# Designing a minibinder against a CHC2-type zinc finger protein

The target is a zinc finger CHC2-type domain-containing protein from a Chloroflexota bacterium.

Target sequence: MTMVDLPALKRRNPLGDVVEASGVQLRGQGRVRQGVCPFHEEQEGSFTVYADSERWFCFGCGEGGDVLDYVRRIDGLSLPQAIVRLNGGAGCDTSAAVVGGGPRPPPPPPRAAPPAPPPQPPAPPG

Starting binder: ESRKERRYRFLKRFFRKNFKGEISDKEMEEYIEEMMQNEEVIETLELPEFQELAKEHPEEMRRKFRILFRNIRRRLKKKKQ

Predicted complex (target, then binder):
């Protein structure tokens, strides 16, 4: 079905950018960032992103994976659907024209399954 | 020695080094059993970024694991309906 080059798809969709587009604010410096997990209710910032490995893991719920696993879980999608979502964001940004009446695709809308994070206090230092 | 045995020994040493006096042996065994069921925990421990965090900021690493322990305890409580 899909003839997509998965490594190239992942390179076009860095995990941190995808996570932030879905409404998770990532904080911290360096190659490990953290935020409030969208998959379970908590405010401790247990969701982590490992930038060099392009993997995520949540210490609060024990879920983890790559960018495709993230999109599948946040939007309840199959693997082919997640590929289309990520490829549509990158592949449908054709600069040739605003064809079909749209700017580039919007970030994924928030879903009823993941709650919006509550207002957070300021990020801790560092 | 199997991968399972190696991972178990690694986790046991990790807990004794980082949570000495904080976690009873019974709690440690329960946490290890739950963590062994989750390949993502093991893969995370092996990531270079995590190993750097553990070396340079060990209290931050311990804080993350305390979150994990709390959630393991909650799951174990729910199983005892």
């Amino acid at each position: 079905m899909t003839m997509v080059d998965l490594p190239a798809l992942k390179r076009r969709n860095p995990l941190g950018d995808v996570v932030e587009a879905s409404g998770v604010q990532l904080r911290g410096q360096g190659r490990v960032r953290q935020g409030v997990c969208p998959f379970h209710e908590e405010q401790e910032g247990s969701f982590t992103v490992y930038a060099d490995s392009e993997r995520w893991f949540c210490f609060g719920c024990g879920e983890g994976g790559d960018v495709l696993d993230y999109v599948r879980r946040i939007d309840g999608l199959s693997l082919p659907q997640a590929i289309v979502r990520l490829n549509g964001g990158a592949g449908c940004d054709t600069s040739a024209a605003v064809v079909g009446g749209g700017p580039r695709p919007p970030p994924p809308p928030p879903r009823a399954a993941p709650p919006a994070p509550p207002p957070q206090p300021p990020a801790p230092p560092g | 020695e199997s991968r399972k045995e190696r991972r178990y020994r690694f986790l046991k040493r990790f807990f004794r080094k980082n949570f000495k006096g904080e976690i009873s042996d019974k709690e440690m065994e329960e946490y290890i059993e739950e963590m062994m069921q989750n390949e993502e925990v093991i893969e995370t421990l092996e990531l270079p970024e995590f190993q750097e965090l553990a070396k340079e900021h060990p209290e931050e690493m311990r804080r993350k694991f305390r979150i994990l322990f709390r959630n393991i305890r909650r799951r174990l409580k729910k199983k005892k309906q």

Every structure here is modeled, and every binding outcome is a prediction drawn from those models rather than a measurement.

## The loop at binder position 47 and helices 4 and 5

The first variant, L47E + I67L + R75V, ranks far lower than the starting design, which serves as the template. Binder L47 originally rests against target Y50 and S53, and I67 against target E44 and S46, while R75 has no lasting contact. The variant cannot be placed reliably on the target. A charge replacing the leucine is a plausible cause, but the mutations are not separated.

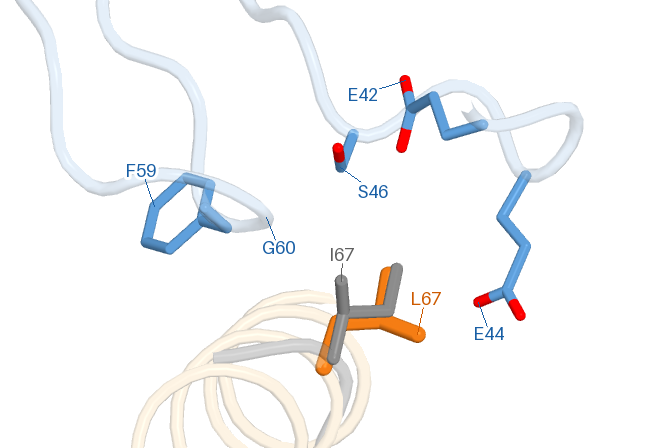
I67L near target E44, S46 and F59, with the old side chain gray, the new one orange and target residues blue. In every panel, a dashed line is a polar contact in that particular model; the discussion ignores those that don't recur across predictions.

With E49Q, predicted affinity falls sharply. Binder E49, in helix 4, lies against target R31 and Y50 and hydrogen-bonds to S53 and the backbone of D52 and S53. Glutamine removes a like charge beside target D52 and keeps a bond to S53, but loses the backbone bonds. Accepting those bonds with a carboxylate apparently matters more than avoiding the repulsion.

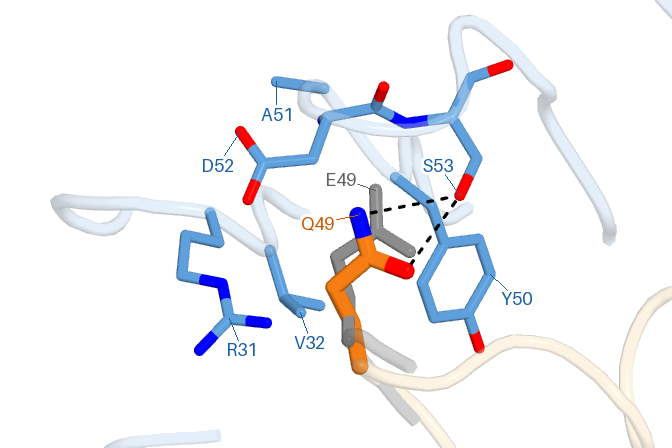
E49Q beside target R31, Y50, D52 and S53.

E60R + K64L + R66K, all in helix 5, is predicted to bind better and becomes the template. Where E60 only grazes target Q34, arginine hydrogen-bonds to it and to the V32 backbone. L64 gives up lysine's bond to Q34 but stays against target T48 and F59, a surface that should suit a nonpolar side chain. Position 66 makes no persistent contact either way.

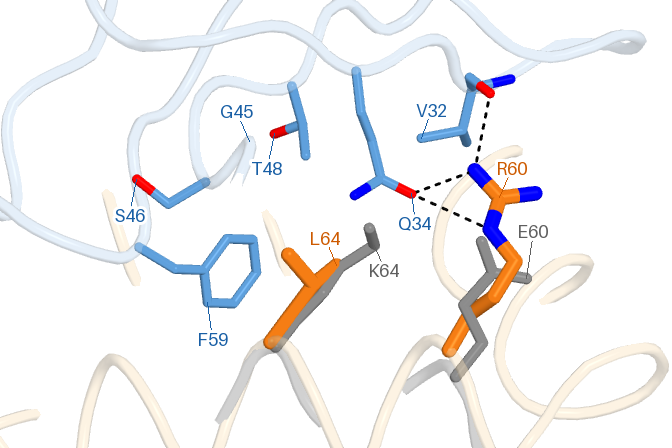
K64L and E60R near target V32, Q34, T48 and F59.

F50Y ranks lower than this template. The binder's phenylalanine in helix 4 sits against target Y50 and F59, whereas tyrosine only brushes target V32 and Y50. This aromatic site seems to accommodate the added hydroxyl poorly.

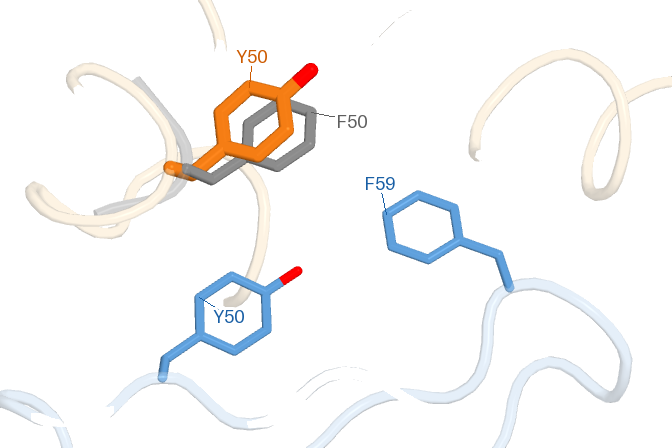
Binder F50Y beside target Y50 and F59.

F50E + E52M + L64Y underperforms badly in silico. Binder E50 hydrogen-bonds to target Y50 but leaves F59, and M52 forfeits a salt bridge with target R31. Y64 bonds to target Q34 but loses T48, and binder E49 and R60 shed contacts too. The new hydrogen bonds apparently cannot repay these combined losses.

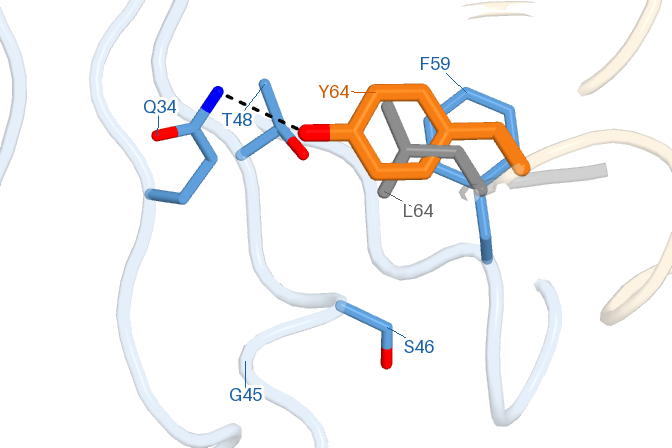
L64Y near target Q34, T48 and F59.

The reversion R60E leaves the ranking essentially unchanged and is not kept. The bonds from position 60 to target V32 and Q34 disappear, but binder R63 now bonds to Q34 and the backbone of target E44 and G45. This may compensate, and it suggests that the earlier gain owes more to K64L than to E60R.

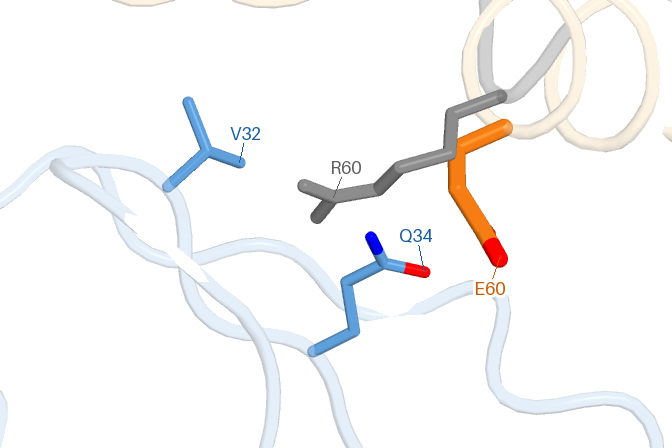
R60E beside target V32 and Q34.

## Contacts around target G60 to G64

Predicted affinity rises with N71Y, which joins the template. The asparagine in helix 5 touches only target G60, bonding to its backbone. Tyrosine spreads across G60, C61 and G62 and bonds to the C61 backbone. Glycines leave the main chain exposed, which likely offers a good bed for a flat ring.

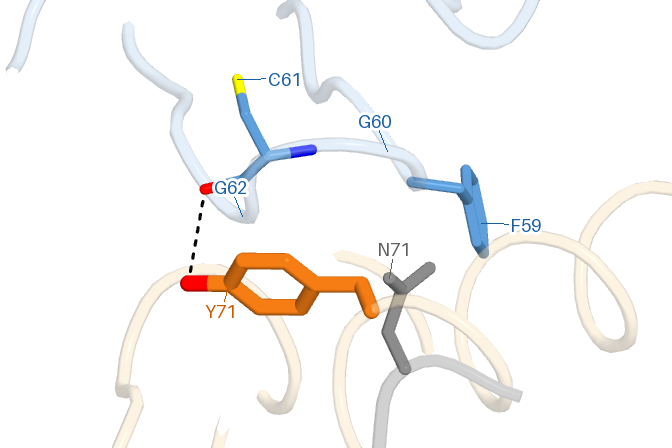
N71Y beside target G60, C61 and G62.

E40N, in helix 3, ranks about level with the template and is set aside. Asparagine retains glutamate's contact with target F57 and G64 but loses the salt bridge to R55. That charge pair therefore seems dispensable.

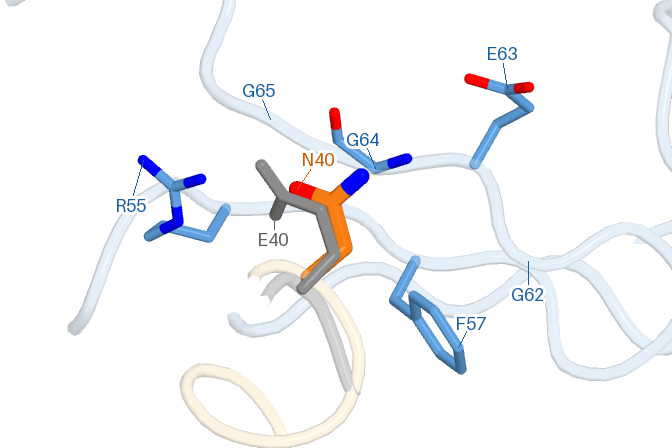
E40N near target R55, F57 and G64.

N38D + R60I + L64N is predicted to bind much worse. The binder's loop residue N38 donates a hydrogen bond to the target G62 backbone, which charged aspartate cannot do. I60 loses arginine's bonds to target Q29, V32 and Q34. N64 bonds to Q34 but leaves T48, and binder F65 parts from target F59. Any of these losses could contribute.

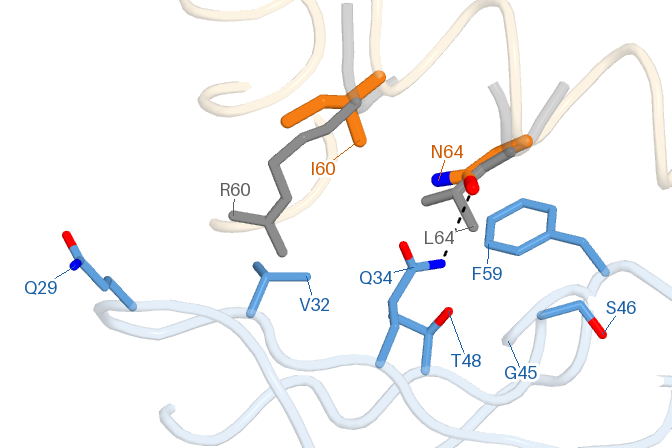
L64N and R60I near target Q29, V32, Q34, T48 and F59.

## Contacts near target V32, Q34 and F59

L53G ranks worse than the template. The leucine in helix 4 covers target V32, and glycine has no side chain to replace it. Binder R60 also loses its bond to target Q34. Both the missing nonpolar contact and glycine's tendency to loosen helices may be responsible.

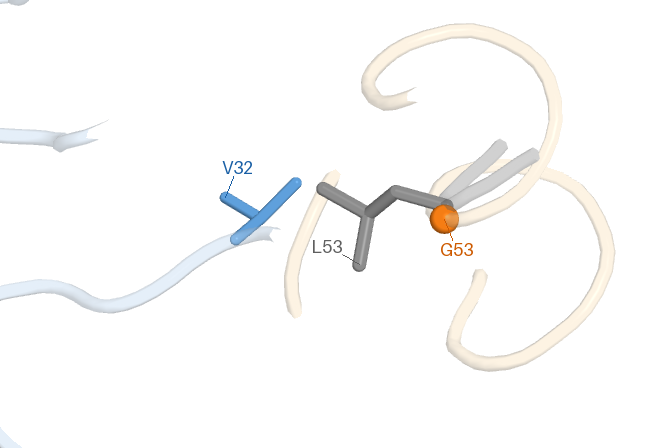
L53G beside target V32.

Predicted affinity falls with R60Y. Arginine's bonds to target Q29, V32 and Q34 give way to contacts with Q120 and P121 in the target's proline-rich tail, which is probably flexible and a poor anchor. Since glutamate was tolerated here, lost arginine bonds alone are unlikely to explain the drop; the bulky ring may fit poorly.

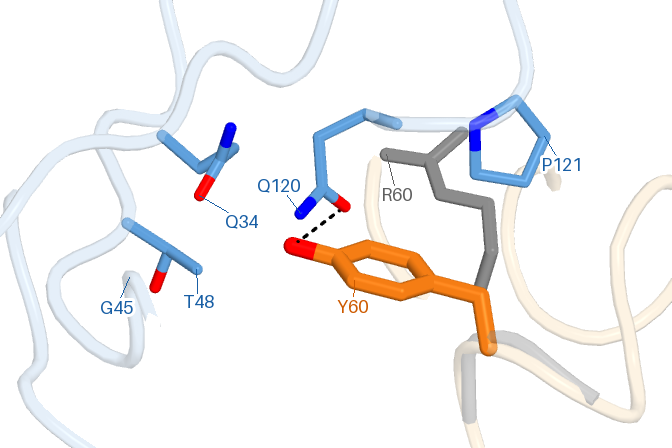
R60Y with target Q34, Q120 and P121, the old binder overlaid on the new pose.

E40T + L64Q + F65P ranks far below the template. T40 loses the bridge to target R55, as the harmless N40 did. Q64 bonds to target T48 and stays near F59, but P65 abandons F59, and binder R60 loses bonds to target V32 and Q34. Proline probably distorts helix 5, though its effect is not isolated.

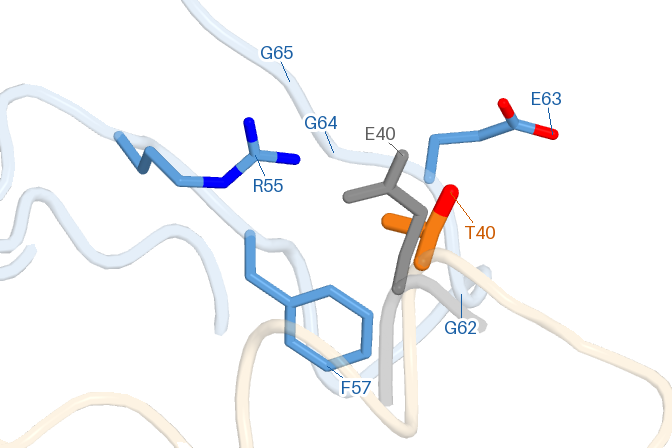
E40T near target R55, F57 and G64.

## Binder position 71 and contacts around target Y50, F57 and F59

Y71F makes little difference to predicted affinity, and the template keeps tyrosine. Phenylalanine covers the same target residues, G60 to G62, without the bond to the C61 backbone. The ring, rather than its hydroxyl, thus appears to supply the benefit.

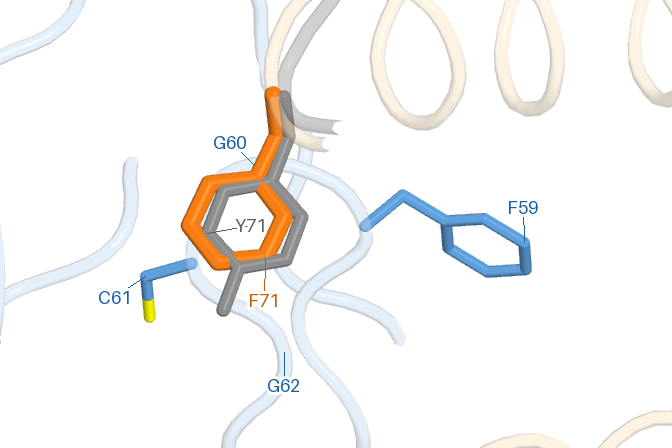
Y71F beside target G60, C61 and G62.

P48F + E49V + Y71F underperforms by a wide margin in silico, and the model finds no dependable binding arrangement. In the template, binder P48 only skims target S53, while E49 bonds to D52 and S53. Valine cannot make those side-chain bonds. With Y71F neutral alone and E49Q already costly, E49V is the likeliest cause, although P48F may contribute.

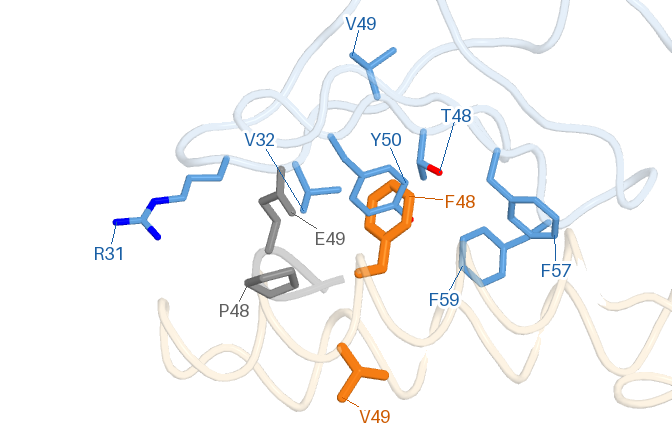
E49V and P48F near target R31, V32 and Y50, with the variant overlaid on the earlier design's pose.

L47G + I67T + L68I also ranks far lower, again with an uncertain placement. Glycine removes the side chain that meets target Y50 and S53. The other mutations alter binder residues flanking target F59, and both new side chains branch close to the backbone, which helices tend to disfavor. Individual effects remain unresolved.

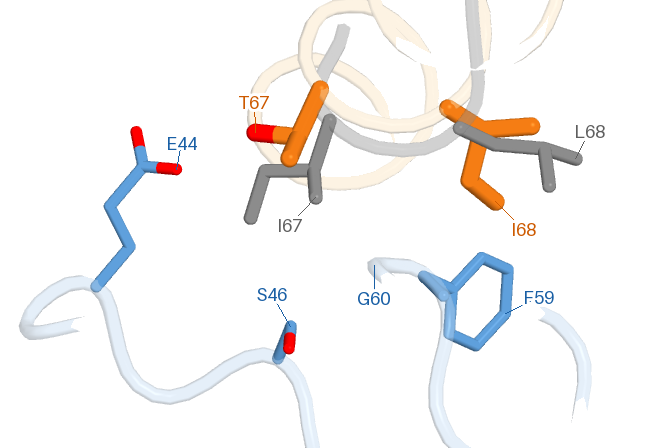
I67T and L68I near target E44, S46 and F59, with the variant overlaid on the earlier design's pose.

E40N + V41I + I42M, all in helix 3, outperforms the template in silico and replaces it. N40 again loses the bridge to target R55, I41 meets target F57 as valine did, and position 42 remains off the interface. Because E40N alone was neutral, the larger isoleucine may fit F57 more snugly, but the contacts do not establish the cause.

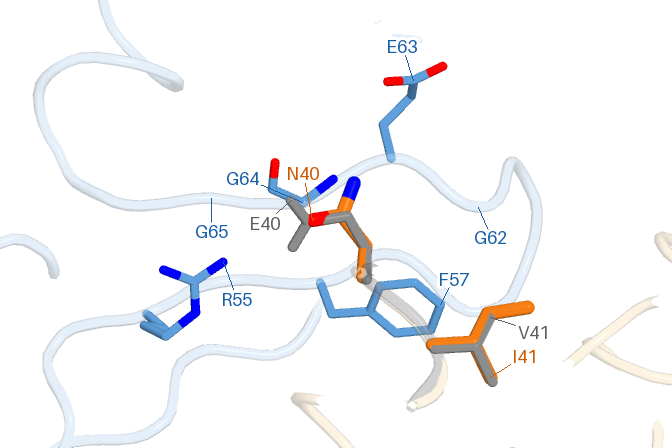
E40N and V41I near target R55, F57 and G64.

Predicted affinity drops steeply with E49Q + F65N + Y71E. Q49 again loses the backbone bonds to target D52 and S53, N65 leaves target F59, and E71 touches only C61 of the stretch that tyrosine covered. Binder N38 and F50 lose contacts as well. E49Q was damaging alone, and removing the rings probably adds to the cost.

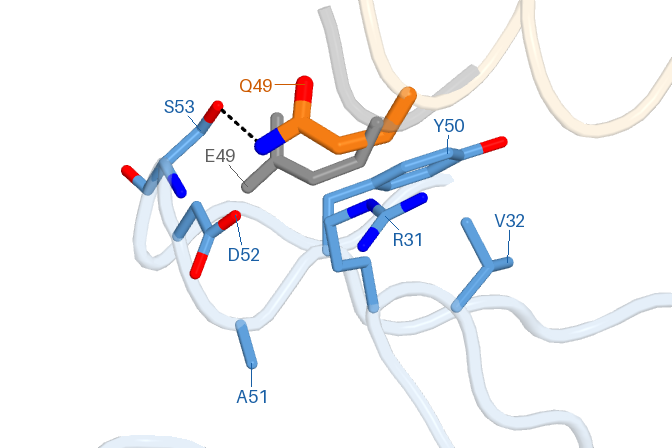
E49Q among target R31, V32, Y50, D52 and S53.

L68Y is predicted to bind about as well as the template and is not adopted. Leucine in helix 5 touches target F59; tyrosine also reaches F57, and its backbone bonds to that of F59. Binder I41 gains contact with F59 while F50 and I67 lose theirs, so the changes may simply cancel.

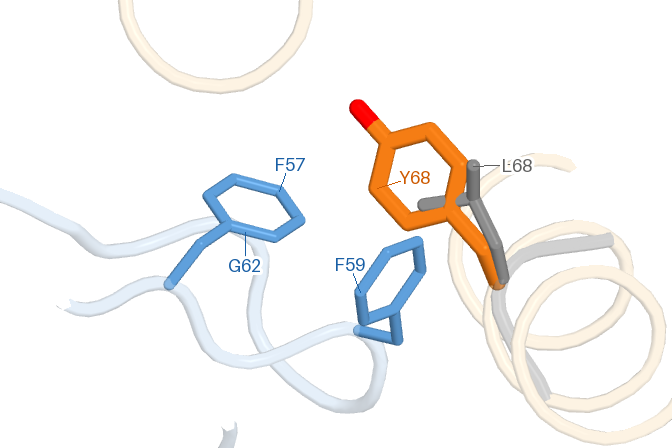
L68Y beside target F57, F59 and G62.

## What the target wants from a binder

The best design carries E40N + V41I + I42M + E60R + K64L + R66K + N71Y and ranks far higher than the start, with a confidently modeled interface.

Final binder: ESRKERRYRFLKRFFRKNFKGEISDKEMEEYIEEMMQNENIMETLELPEFQELAKEHPERMRRLFKILFRYIRRRLKKKKQ

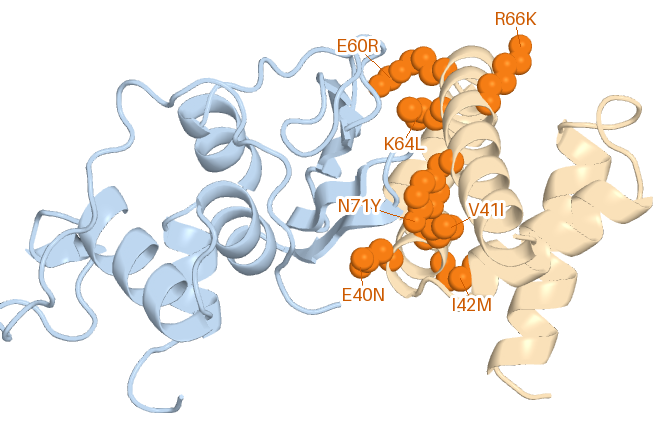
The final complex, with the target pale blue, the binder pale orange and side chains that differ from the start as orange spheres.

The predictions favor a largely nonpolar surface over target Y50, F57 and F59, supplied by binder I41, T44, L47, F50, L64, F65, I67 and L68, with L53 covering target V32. Phenylalanine is preferred to tyrosine at binder position 50, whereas position 68 accepts tyrosine. At position 71, either of these rings suits the target's G60 to G62 loop.

The clearest polar preference is for binder E49, bonded to the backbone of target D52 and S53 despite the nearby negative charge. Binder position 40 can do without its salt bridge, and position 60 accepts arginine or glutamate. Binder E43, E52 and R70 pair with target R55, R31 and E44, respectively, and N38 and R74 bond to the target backbone, though none is tested alone.

The predictions argue against neutralizing binder E49, placing glycine at 53 or placing tyrosine at 60. Less directly, since these mutations come only in groups, they discourage replacing L47, putting polar residues at 64 or 65, and introducing proline into helix 5.